The target, a FlgN protein from an unclassified Proteiniborus: MVENIIIEMIELTEKKLESLDVILNLKSKQKEVIDQENMDDLSTIIDSIQEQINIIDKIDSLYILKLNELKSSTGMESIAQLNNEMYPKSRVLQDKLSKTNSKLQLIKALDDENNHLINEKFQETKDMLKNLRQGKKMAKGYFTEYNGTMFIDERN

The starting nanobody: EVQLVESGGGLVQPGGSLRLSCAASGVTFFSYGMGWFRQAPGKGREFVATHRVFLGRGRTNYADSVKGRFTISRDNAGNSVYLQMNSLRAEDTAVYYCLFEEGGDNYYFALQVYWGQGTQVTVSS

The site is mostly helical. The nanobody's CDR2 reaches target I53, D57 and I107, its framework rests against target I64 and L65, and CDR3 stretches from target N101 to the loop around E77. Numbering is sequential along each chain, not by an antibody scheme. Every structure and binding effect here, however believable, is computed rather than measured.

## Trial 1

What does L55K+Y108V do to the starting design? It gives a poorer predicted binder, so the start remains the current lead. Binder L55 lay against target I107, K108 and D111, and binder Y108 against target L104. Lysine might be repelled by target K108, but the variant cannot be placed reliably.

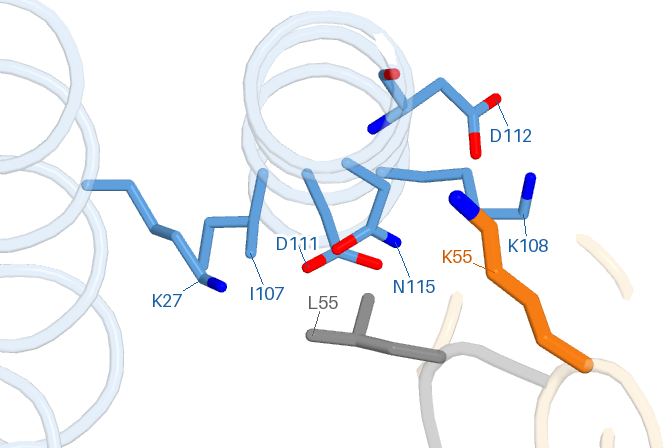
L55K overlaid on the earlier pose near target I107, K108 and D111, with the old side chain gray, the new orange and target residues blue. Each close-up shows one of several predicted models, with close polar atoms joined by dashes; some don't hold up in repeat predictions, and the text doesn't count them.

## Trial 2

How does L55N+R59K fare? It is a large predicted loss and is dropped. The pair replaces the hydrophobic leucine and an arginine that formed a salt bridge with target D57. Lysine keeps the charge with less reach, but without a dependable pose neither substitution can be blamed.

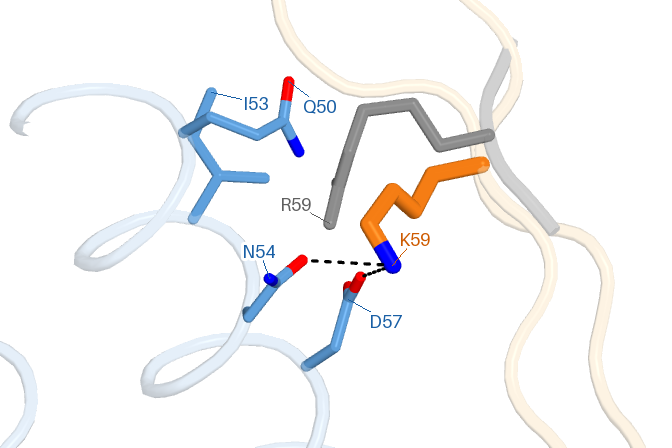
R59K beside target Q50, I53 and D57.

## Trial 3

What about L55F+L111S? It is predicted to be tolerated, with no gain, and is not kept. Binder F55 retains only the contact with target I107, and S111 loses the leucine's faint touch on target S78 and I79. The pose shifts, and a new salt bridge from binder R52 to target D57 may offset packing lost by binder F54.

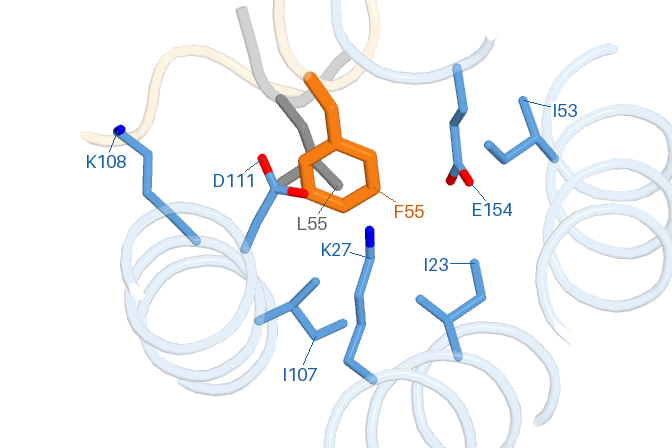
L55F beside target I107, K108 and D111.

## Trial 4

What follows from R52G+Y108P? It is predicted to destabilize the complex severely and is discarded. Binder R52 hydrogen-bonded to target S61 and the D57 backbone, and the binder Y108 backbone to target N101. Glycine has no side chain and proline no backbone NH, so both links may suffer, though the variant's placement is uncertain.

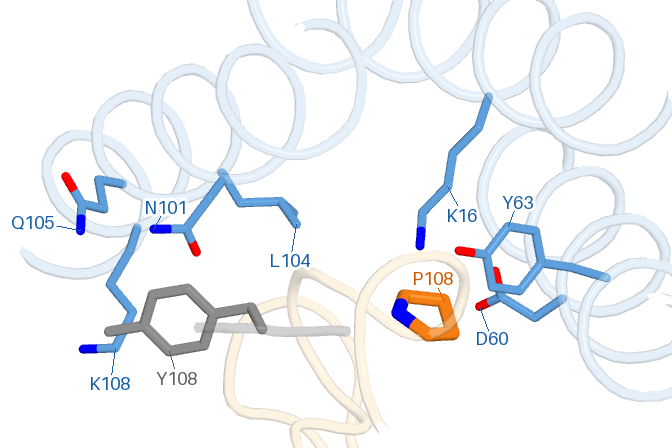
Y108P overlaid on the earlier pose near target N101 and L104.

## Trial 5

Does F109I+V113T change anything? Predicted binding is about the same, and the current lead stays. Binder I109 gives up the ring's contacts with target L97 and N101. T113 keeps its backbone hydrogen bond to target K71 but leaves I64 and L67. Binder F37 now meets target I64, perhaps compensating in part.

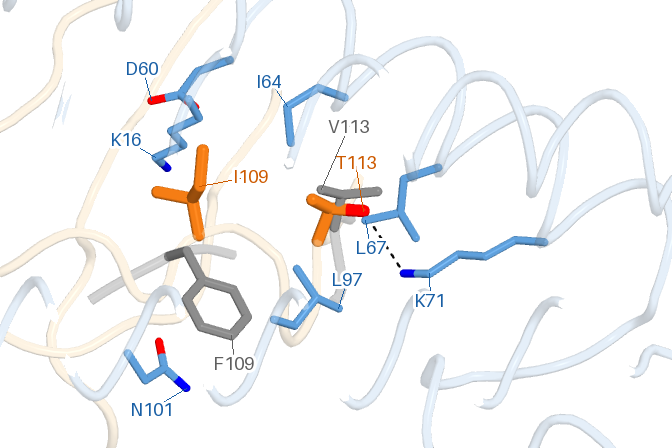
F109I+V113T with target I64, L67, K71 and L97.

## Trial 6

How does L111D+Q112N compare? It is a better predicted binder and becomes the current lead. Where leucine only grazed the target, binder D111 hydrogen-bonds to target S78 and the I79 backbone. Binder Q112 simply rested on target E77, whereas N112 hydrogen-bonds to both E77 and K71. Short polar side chains seem to suit this loop's exposed polar groups.

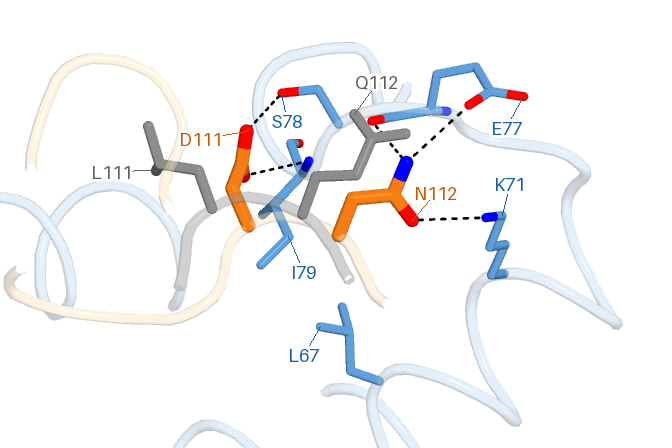
L111D+Q112N with target K71, E77, S78 and I79.

## Trial 7

What is the effect of L99D+E101Q? By the model, the variant is about as likely to bind, and it is not carried forward. Both binder positions lay against target I64. Q101 still does, while D99 only brushes it. Elsewhere the binder gains a backbone hydrogen bond to target Y63 and loses a bond to E77, possibly an even trade.

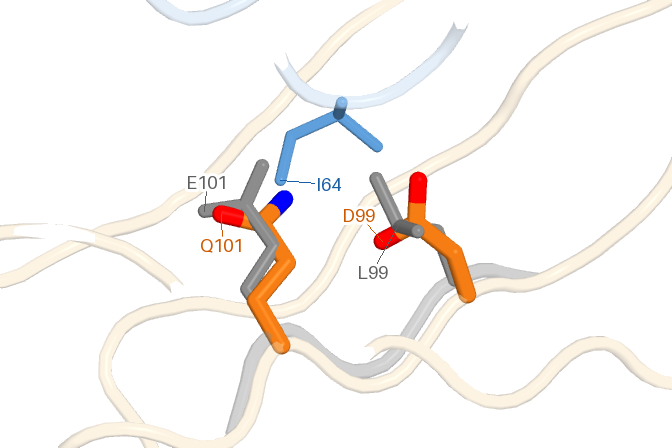
L99D+E101Q beside target I64.

## Trial 8

Where does D111L+V113D take the design? It is predicted to be very damaging, leaves no trustworthy pose and is rejected. Leucine cannot make the aspartate's side-chain hydrogen bonds, and binder V113 sat against target I64, L67 and N68. Since the start docked with L111, placing a charge on that largely hydrophobic patch probably adds to the harm.

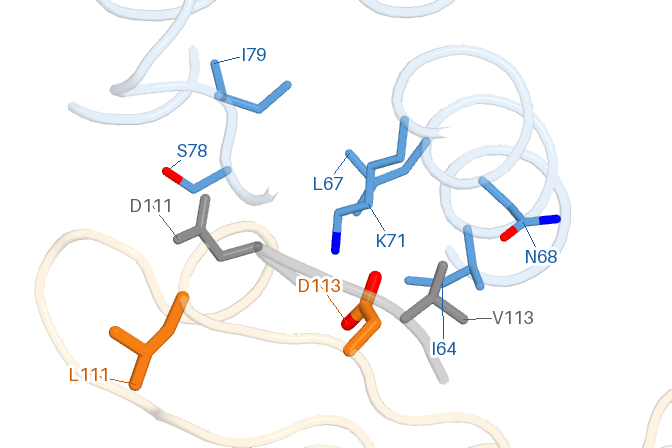
D111L+V113D with target I64, L67, S78 and I79.

## Trial 9

What comes of Y108G+F109Y? The pair brings a predicted gain and is kept. Binder G108 gives up packing against target N101 and L104, but its backbone now hydrogen-bonds to N101 as well as K16. Binder Y109 holds target L97 and adds N101, while the A110 backbone bonds to target Y63. Glycine's flexibility may help CDR3 settle, though its effect is not isolated.

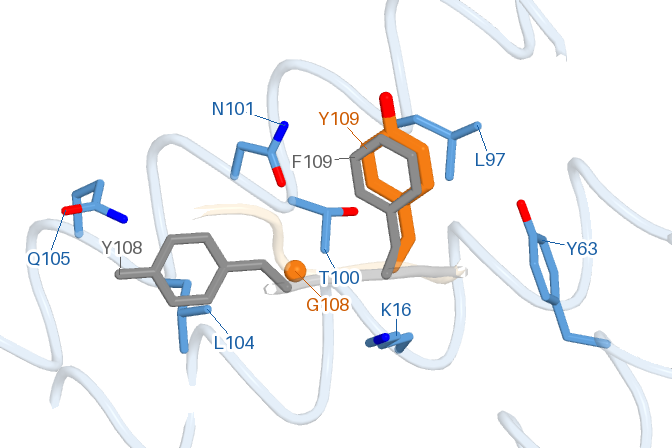
Y108G+F109Y with target K16, Y63, L97 and N101.

## Trial 10

How does the complex respond to Y109V+N112P? The pair is predicted to destabilize it and is dropped. Binder V109 leaves target L97 and N101 for D60, and proline loses the asparagine's hydrogen bonds to target K71 and the E77 backbone. The pose shifts and the backbone bonds of binder G108 and A110 disappear, suggesting a wider disturbance of CDR3.

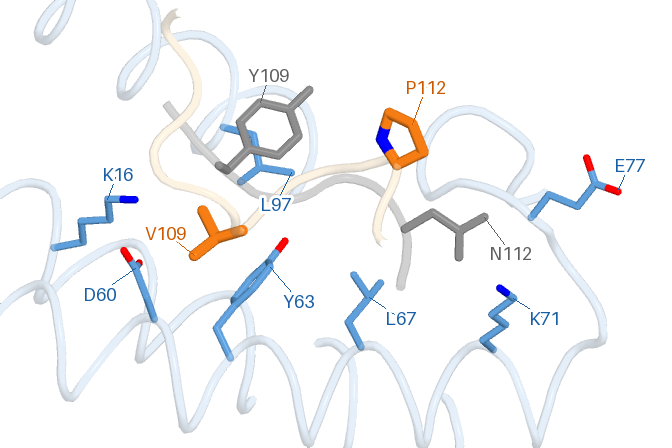
Y109V+N112P with target D60, K71, E77 and L97.

## Trial 11

And Y109V+N112D? This is a far poorer predicted binder than the current lead, which stands. Valine again leaves target L97 and N101, now for Y63. Binder D112 forms a salt bridge with target K71 but loses E77, plausibly because aspartate lacks an amide donor and repels glutamate.

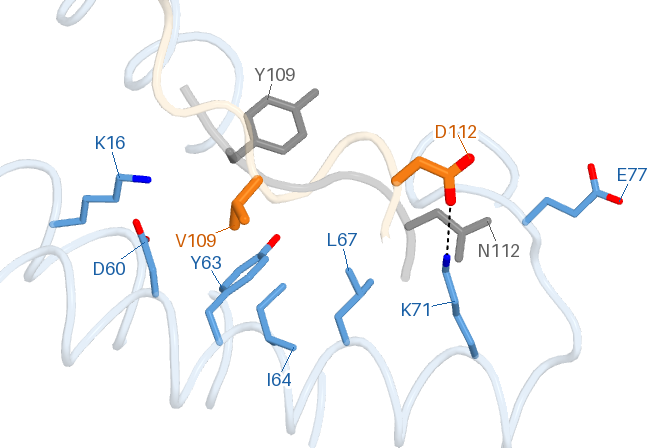
Y109V+N112D with target Y63, K71 and E77.

## Trial 12

What does E101L+D105E bring? It is predicted to be advantageous and joins the current lead. Binder L101 touches target I64 as the glutamate did, presumably a better match for that hydrophobic side chain. Binder D105 had no steady contact, and E105 just reaches target N101. Binder R52 also gains salt bridges with target D57 and D60, so the benefit may be partly indirect.

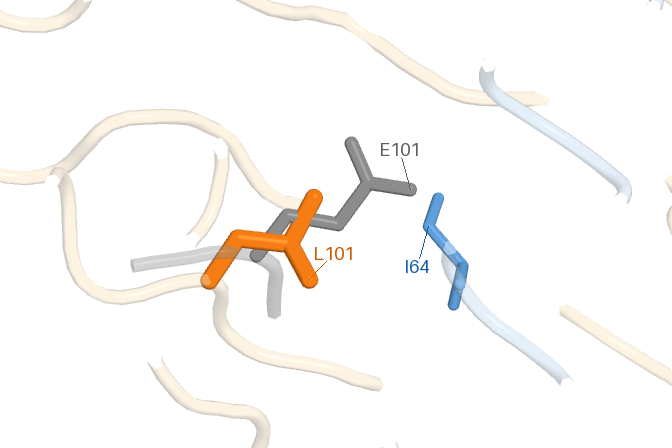
E101L beside target I64.

## Trial 13

What happens with F29S+L55S+Y107G+A110I? The variant is more likely to bind, by the model, and all four substitutions are kept. Binder I110 retains the backbone bond to target Y63 and adds packing against D60, Y63 and I64, apparently filling space that alanine left. Binder S55 trades the leucine's packing for a hydrogen bond to target D111, and binder Y32 gains bonds to target K16 and D60. Binder positions 29 and 107 make no lasting contact before or after, and no substitution can be credited alone.

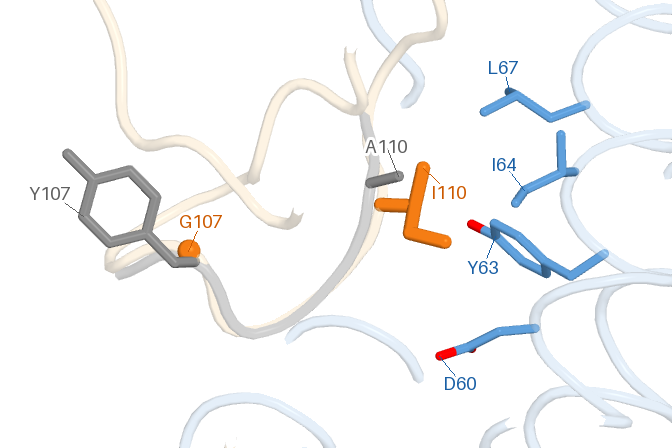
A110I and Y107G with target D60, Y63 and I64.

## Trial 14

How does L101I+D111Y turn out? The predicted loss is large, and the pair is set aside. Binder I101 still meets target I64, but Y111 only skims target L67, S78 and I79, without the aspartate's hydrogen bonds. The ring may be too bulky there. Binder Y32 also loses its hold on target K16 and D60.

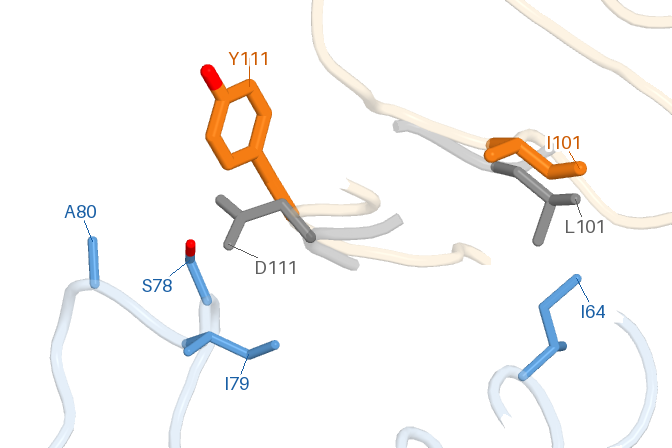
L101I+D111Y with target I64, S78 and I79.

## Trial 15

What does I110Y+N112Y do? It is predicted to be highly damaging, so the current lead is unchanged. Binder Y110 hydrogen-bonds to target D60 but leaves Y63 and I64. Binder Y112 leans on target S78 instead of bonding to K71 and E77. The pose shifts and binder Y32 loses its bonds, as though the larger rings cannot fit the earlier arrangement.

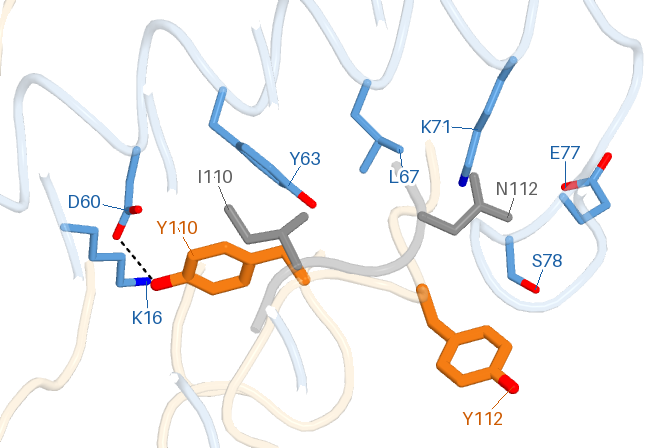
I110Y+N112Y with target D60, Y63, K71 and S78.

## What the target wants

The best design comes from trial 13 and is a far better predicted binder than the start, with a confidently modelled interface. It carries F29S+L55S+E101L+D105E+Y107G+Y108G+F109Y+A110I+L111D+Q112N.

Its sequence: EVQLVESGGGLVQPGGSLRLSCAASGVTSFSYGMGWFRQAPGKGREFVATHRVFSGRGRTNYADSVKGRFTISRDNAGNSVYLQMNSLRAEDTAVYYCLFLEGGENGGYIDNVYWGQGTQVTVSS

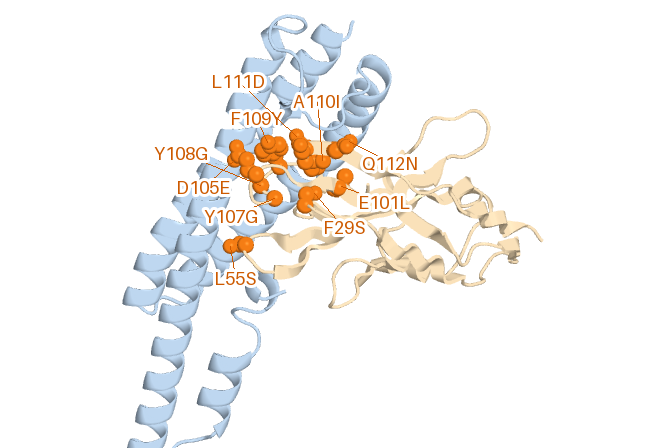
The final complex, with the target pale blue, the binder pale orange and side chains that differ from the start as orange spheres.

The predictions favor hydrophobic cover for target Y63, I64, L65 and L67, supplied by binder F37, L99, L101, I110, V113 and W115. Beside it, they favor short polar residues, binder D111 and N112, hydrogen-bonding to target K71 and the stretch from E77 to I79. An aromatic ring at binder 109 meets target L97, although a variant with isoleucine there is tolerated.

In the final model, binder R52 pairs with acidic target D57 and D60, and binder Y32 bonds to target K16 and D60. Binder F54 sits among target L20, I53, L104 and I107, and binder S55 bonds to target D111.

The predictions disfavor variants with valine at binder 109, tyrosine at 110, leucine or tyrosine at 111, proline, aspartate or tyrosine at 112, or aspartate at 113, as well as R52G+Y108P, L55K+Y108V and L55N+R59K. Every substitution comes with others, so these preferences are inferred from combinations.